The target is an archaeal polymerase nucleotidyl transferase domain-containing protein.

Target sequence: MNSEIKILMLLLQNKNEQFTIKKISERANINYKIAYEKIILLQKEGLINVKVFGNSKLCEFSGLFNEKVFETEYLRRKELFKNKDFLIIHNRLSEINFSFVALLFGSYAKGVATKHSDIDILAIGENEKEIRTTLNLLPDKIHLTVISYQQFTKMAKSKEFSVVGEAIKNNIILIGIEEYYRLLNNAR

Starting minibinder: MMSRRERRRIFRRELIEILSEMATLYKRLERLKREVEAAASASSGSGSGSSSARELEEIAEELSMALININYVMQKLRRLARMLA

Co-folded model of the target and the binder:
């Protein structure tokens, strides 16, 4: 995995965390000079924002996207599929013949799931019944929320607490990687 | 003096009672949403109530989103109750 993708993966996995270049270098296990160079490259491509704060530079994902961002999301999903349950969930959702987005969020997406944790899935689409029917054949620990594209846009734009706000903060995209980024960009 | 286990049982019991009350209120909100939807549909058929029908549709949509978020919060609270078991 190249260093640009490692940096993007770190930022996408930890959207609520503030990152200096030093912190990125340490967390991604990348030599500092290489991390600095790749961060400048990613900034030039518009994929991350770098803000000066005191003596430090704070890096964050910009929300803009291209093939590198999509590649990063495919790799994040591939890592999740080491857990067979999520591969089964993905395969079942992939049988659905219409376009929709499915996000894993909550404790499993954060990597802090326990024996008491539900599998939190947010589905965005117009065919709630088919999505629910598809997942009803799976273990009861799946908690599925289904919303329309309009509801997603409204809740994503809101500053009030919402399930959409929680899902945007930390997720792994099960279905519709490019569609999710386009929806998120449109809701800005 | 109350043991750690006894304290957790008290917390869990309180949380379960709160969840029961939330479920009752959730059902009341769901009924209200259906009533607003019905009123919006009736106003839409009148023609002269177009503005009123639009407002009622907006209220129903806000209630729908509120119900979605309440359900998510209740799920989180159910998980906390299991952690206290």
């Amino acid at each position: 995995m190249n260093s640009e993708i490692k940096i993007l993966m770190l930022l996408l996995q930890n959207k609520n965390e503030q990152f200096t270049i030093k912190k990125i270098s340490e967390r991604a296990n990348i030599n500092y000079k290489i991390a600095y160079e790749k961060i400048i490259l990613l900034q030039k491509e518009g994929l991350i924002n770098v803000k000066v704060f005191g003596n430090s530079k704070l890096c964050e994902f910009s929300g803009l996207f291209n093939e590198k961002v999509f590649e990063t999301e495919y790799l994040r999903r591939k890592e999740l599929f080491k857990n067979k349950d999520f591969l089964i969930i993905h395969n079942r959702l992939s049988e659905i013949n219409f376009s929709f987005v499915a996000l894993l969020f909550g404790s499993y997406a954060k990597g802090v799931a326990t024996k008491h944790s539900d599998i939190d899935i947010l589905a965005i689409g117009e065919n709630e019944k088919e999505i629910r029917t598809t997942l009803n054949l799976l273990p009861d620990k799946i908690h599925l929320t289904v919303i329309s594209y309009q509801q997603f846009t409204k809740m994503a734009k809101s500053k009030e607490f919402s399930v959409v706000g929680e899902a945007i903060k930390n997720n792994i995209i099960l279905i519709g990687i490019e569609e999710y980024y386009r929806l998120l960009n449109n809701a800005r | 003096m109350m043991s750690r286990r006894e304290r957790r049982r008290i917390f869990r019991r309180e949380l379960i009672e709160i969840l029961s009350e939330m479920a009752t209120l959730y059902k009341r909100l769901e009924r209200l949403k259906r009533e607003v939807e019905a009123a919006a549909s009736a106003s839409s058929g009148s023609g002269s109530g177009s503005s009123s029908a639009r407002e009622l549709e907006e209220i129903a949509e806000e209630l729908s989103m509120a119900l979605i978020n309440i359900n998510y919060v209740m799920q989180k609270l159910r998980r906390l109750a299991r952690m206290l078991a």

All structures and binding outcomes described here were predicted by computer rather than measured.

The first candidate changed the binder's Met65 to Ala. This methionine, on the second helix, lay against the target's Gln151, Lys154 and Met155. With alanine, the binder was predicted to rank far below the starting design. Ala65 reached only Met155, and although binder Ile68 now touched that residue too, binder Val73, Arg79 and Met83 lost their contacts. The long side chain probably helped to seat the whole helix.

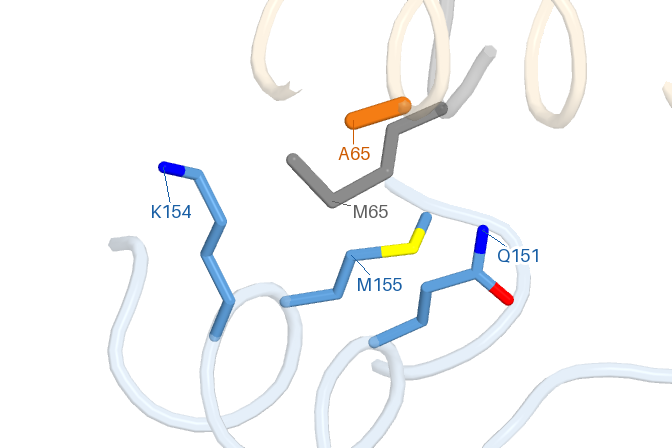
Met65 to Ala beside target Gln151, Lys154 and Met155, with the old side chain gray, the new one orange and target residues blue. Here and below, any dashes link polar atoms that lie close in one sampled model; the text goes by what most predictions agree on, which may be fewer bonds.

Binder Glu61, which formed a hydrogen bond with target Gln151, was changed to Asn. According to the prediction, this made the binder no better or worse at holding the target, and the starting design was kept. Asn61 preserved the bond, suggesting that a negative charge was not required here.

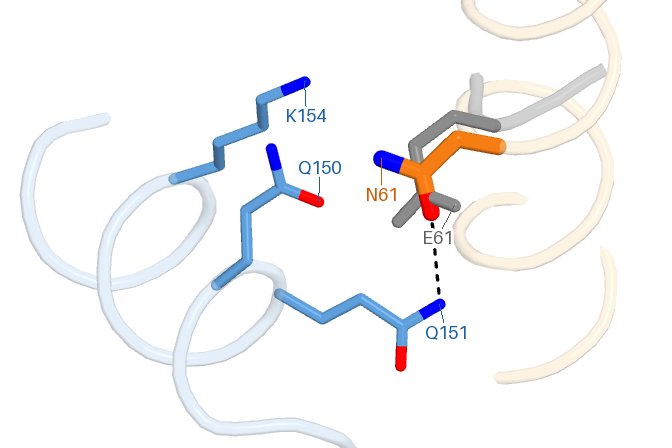
Glu61 to Asn, with target Gln150, Gln151 and Lys154.

Another candidate combined Ile68 to Leu with Met83 to Lys. The original residues rested on target Ile147 and His116, respectively. The modelled effect on binding was detrimental. Leu68 still met Ile147, Lys83 had no stable partner, and binder Arg79 left His116 for a salt bridge with target Asp118. Either the altered branching or the added charge could have been responsible.

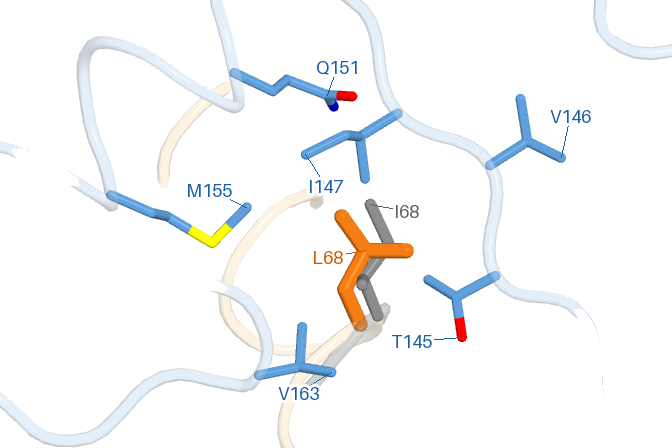
Ile68 to Leu, with target residues including Ile147, Met155 and Val163.

Gln75 to Asn shortened a binder side chain that hydrogen-bonded to target Asp118, Asp120 and His143. The predicted outcome was essentially no change in affinity. Asn75 kept its bond and packing with His143 but no longer bonded to the aspartates, so those bonds apparently brought little net benefit.

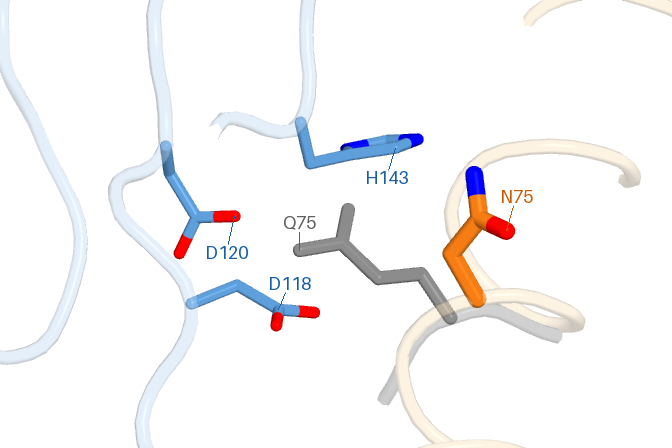
Gln75 to Asn, with target Asp118, Asp120 and His143.

Binder Tyr72, whose ring nestled against target Phe105, Phe161 and Val163, was mutated to Val. With valine, the candidate ranked far below the starting design in predicted binding. No reliable bound arrangement emerged. A short, branched side chain presumably could not cover this hydrophobic patch as the aromatic ring had.

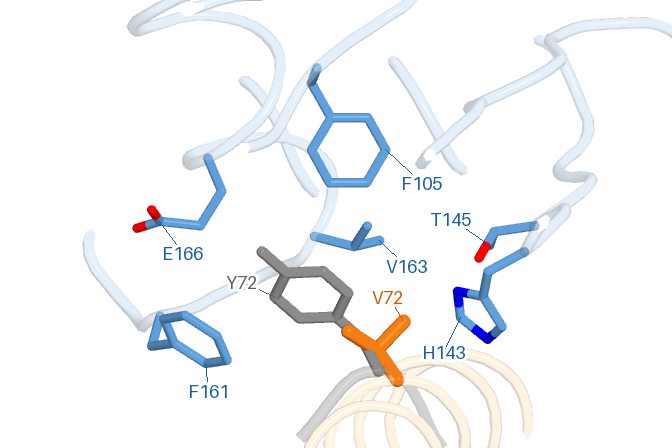
Tyr72 to Val, with target residues including Phe105, Phe161 and Val163.

Asn69 to Gln lengthened a binder residue that touched target Ser162 and hydrogen-bonded to the backbone of Val163. By the calculation, this made the binder much worse at holding the target. Gln69 retained both interactions, adding contact with target Met155 and a backbone bond to Phe161, but binder Val73, Arg79 and Met83 lost their packing. The extra methylene may have displaced the helix, so that local gains came at the expense of the wider fit.

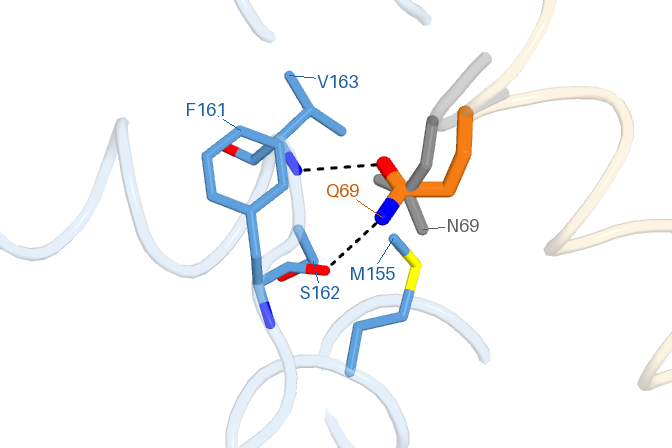
Asn69 to Gln, with target Met155, Phe161, Ser162 and Val163.

Near the end of the same helix, Met83 to Ala trimmed a side chain that leaned on target His116. The computed effect on binding was neutral. Ala83 made no lasting contact, while binder Arg79 traded His116 for a salt bridge with target Asp118. The methionine contact seemed dispensable, or else the new bridge compensated for it.

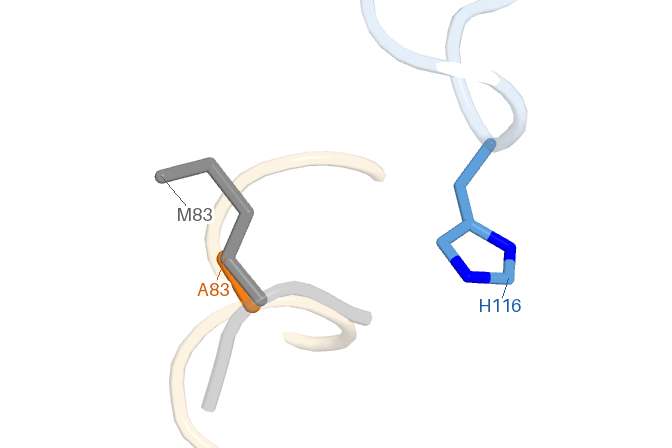
Met83 to Ala, with target His116.

Tyr72 to Lys was then paired with Arg82 to Tyr. Binder Tyr72 occupied the target's hydrophobic patch, whereas Arg82 only grazed target His116. The prediction was a large loss of affinity, and the binder could not be placed with confidence. Replacing the ring with a charged chain was a plausible cause, given the valine result, although the two mutations were not separated.

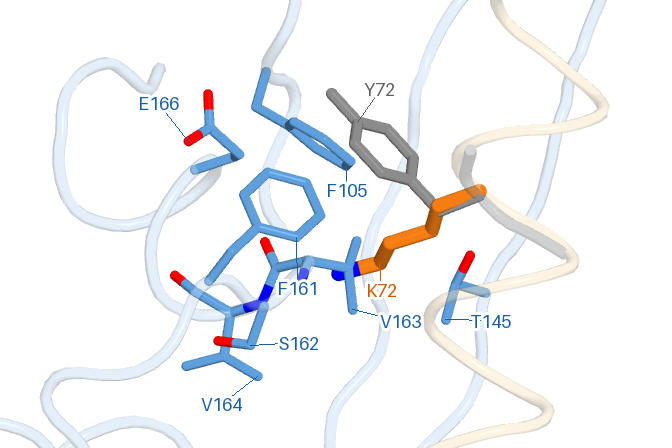
Tyr72 to Lys, laid onto the earlier design's pose, with target residues including Phe105, Phe161 and Val163.

Ala85 to Gln altered the binder's terminal residue, which had no regular contact with the target. With glutamine, the binder was expected to rank alongside the starting design. Gln85 also found no partner, as might be anticipated for a loop position away from the interface.

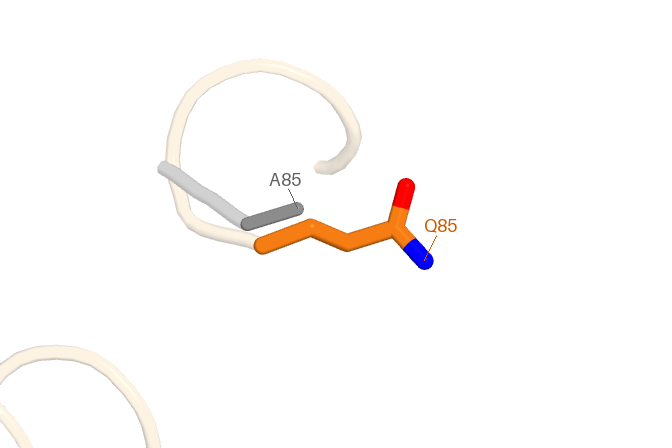
Ala85 to Gln, with no target residue near enough to be drawn.

Binder Arg79, which lay against target His116, was changed to Tyr. In the model, the mutation left the binder about equally able to hold the target. Tyr79 touched target His116 and Ser117 and hydrogen-bonded to Thr114. These contacts may simply have replaced what arginine contributed along this loop.

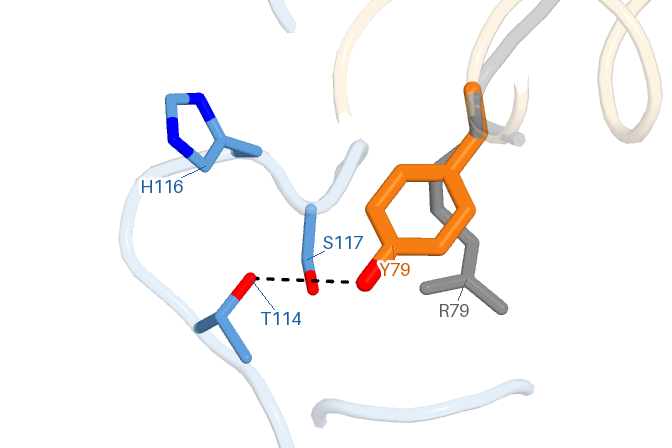
Arg79 to Tyr, with target Thr114, His116 and Ser117.

Glu61 to Arg reversed the charge of a binder residue bonded to target Gln151. The predicted effect on binding was unfavorable. Arg61 had no stable contact, binder Ser64 lost its own bond to Gln151, and binder Arg79 came off target His116. New salt bridges from binder Glu58 and Glu62 to target Lys154 apparently did not make up for the disruption.

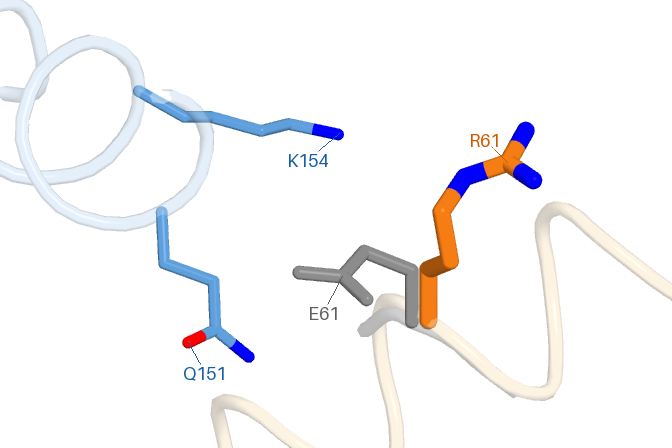
Glu61 to Arg, with target Gln151 and Lys154.

The next candidate joined Met65 to Tyr with Met83 to Thr. The first methionine touched target Gln151, Lys154 and Met155, and the second touched His116. The computed outcome was a steep fall in affinity, with no trustworthy model of the complex. Since position 83 had tolerated alanine, a poor fit of the rigid ring at 65 was the likelier explanation, though an unproven one.

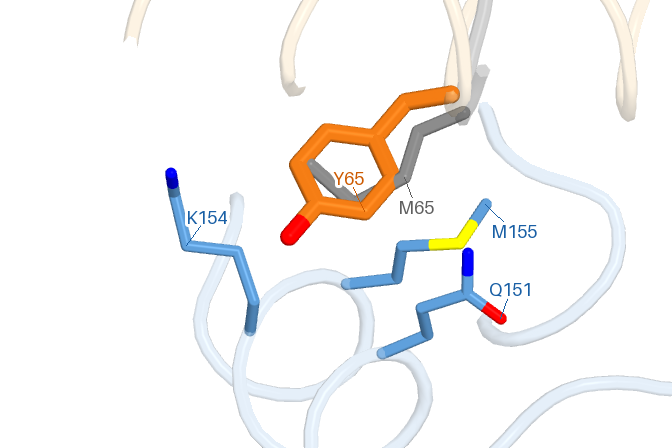
Met65 to Tyr, with target Gln151, Lys154 and Met155.

Glu61 to Lys and Arg82 to Ser together replaced a hydrogen-bond partner of target Gln151 and a residue that brushed target His116. With both, the binder was predicted to rank below the starting design. Lys61 merely skimmed target Gln150, and Ser82 had no stable partner. Binder Ser64 again lost Gln151, and Met83 lost His116. The resemblance to Arg61 suggested that a long, positive side chain was ill suited here, perhaps because target Lys154 lay nearby.

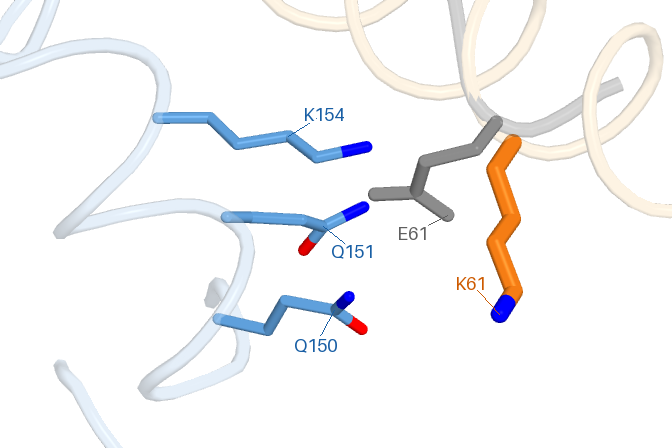
Glu61 to Lys, with target Gln150, Gln151 and Lys154.

Binder Val73, in contact with target Phe161, was mutated to Glu. According to the prediction, this weakened the binder's hold on the target. Glu73 still touched Phe161, but binder Arg79 and Met83 parted from target His116. A carboxylate is costly to strip of water and was probably a poor neighbor for the nonpolar ring.

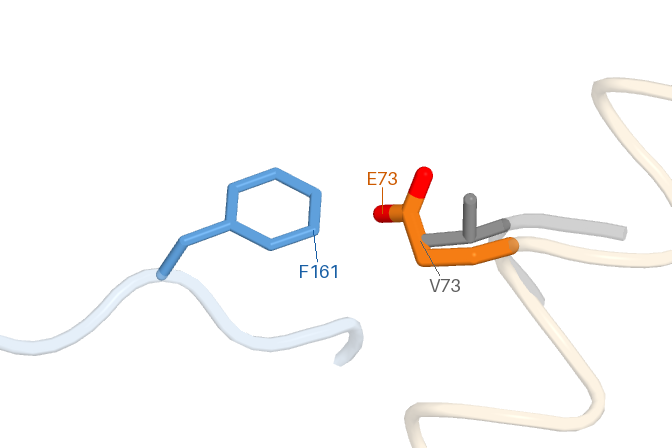
Val73 to Glu, with target Phe161.

Gln75 to Ser, made in the still unchanged starting design, removed the amide that bonded to target Asp118, Asp120 and His143. The modelled effect on binding was favorable, and this candidate became the best design so far. Ser75 rested against His143 with none of those hydrogen bonds. The contacts did not explain the gain, though serine may have relieved crowding that the intermediate-sized asparagine had not.

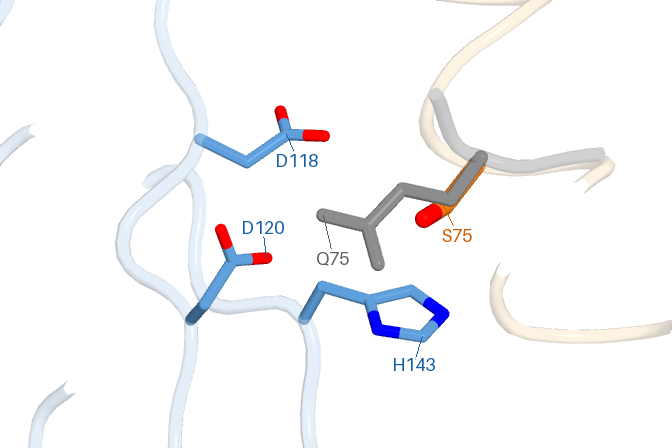
Gln75 to Ser, with target Asp118, Asp120 and His143.

With Ser75 retained, a candidate added Asn71 to Asp and Arg79 to Glu. Binder Asn71 hydrogen-bonded to target His143, and Arg79 lay against target His116. The predicted outcome was a gain of affinity over the best design so far, and both mutations were kept. Asp71 maintained the bond to His143. Glu79 settled against target Ser117 and Asp118 and bonded to the latter's backbone, despite the nearby negative charges of Asp118 and Asp120. A charged partner for the histidine or the new backbone bond could have helped, but neither mutation was tested alone.

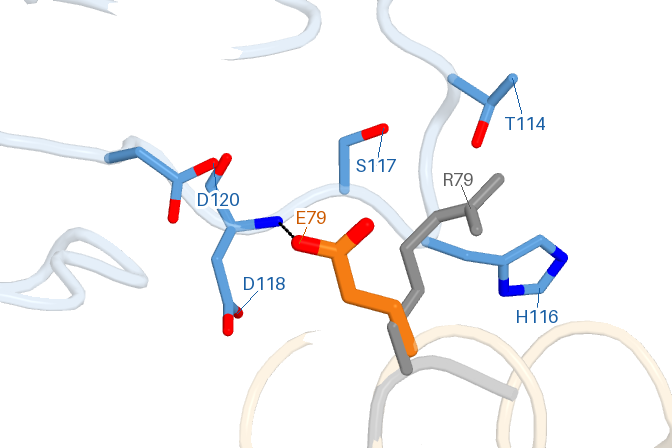
Arg79 to Glu, with target Thr114, His116, Ser117, Asp118 and Asp120.

The best design overall thus carried Asn71 to Asp, Gln75 to Ser and Arg79 to Glu. It ranked far above the start in predicted binding, and its interface was modelled with confidence.

Final sequence: MMSRRERRRIFRRELIEILSEMATLYKRLERLKREVEAAASASSGSGSGSSSARELEEIAEELSMALINIDYVMSKLRELARMLA

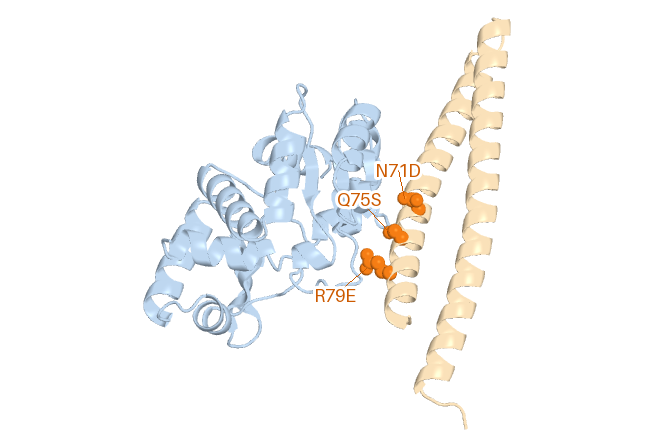
The whole final complex, with the target pale blue, the binder pale orange and the side chains that differ from the start as orange spheres.

Taken together, the predictions favored a binder that presented one helix with a closely fitted center. That center comprised a flexible, nonpolar Met65 against target Gln151, Lys154 and Met155, a short amide at Asn69 reaching the backbone of target Val163, and an aromatic Tyr72 on target Phe105, Phe161 and Val163. Hydrophobic Ile68 and Val73 flanked it, meeting target Ile147 and Phe161. At one end, Glu or Asn at binder position 61 joined Ser64 in hydrogen bonding to target Gln151.

Toward the other end, the predictions favored a small serine at binder position 75 beside target His143, along with Asp71 and Glu79 as a pair. In the final model, binder Lys76 and Arg82 formed salt bridges with target Asp120 and Asp118, respectively, which may have offset the gathering of negative charge. Binder positions 83 and 85 each tolerated a substitution. The changes to avoid, by these predictions, were removing the ring at 72, shrinking Met65 or probably making it aromatic, lengthening Asn69, and placing a positive charge at 61 or a negative one at 73.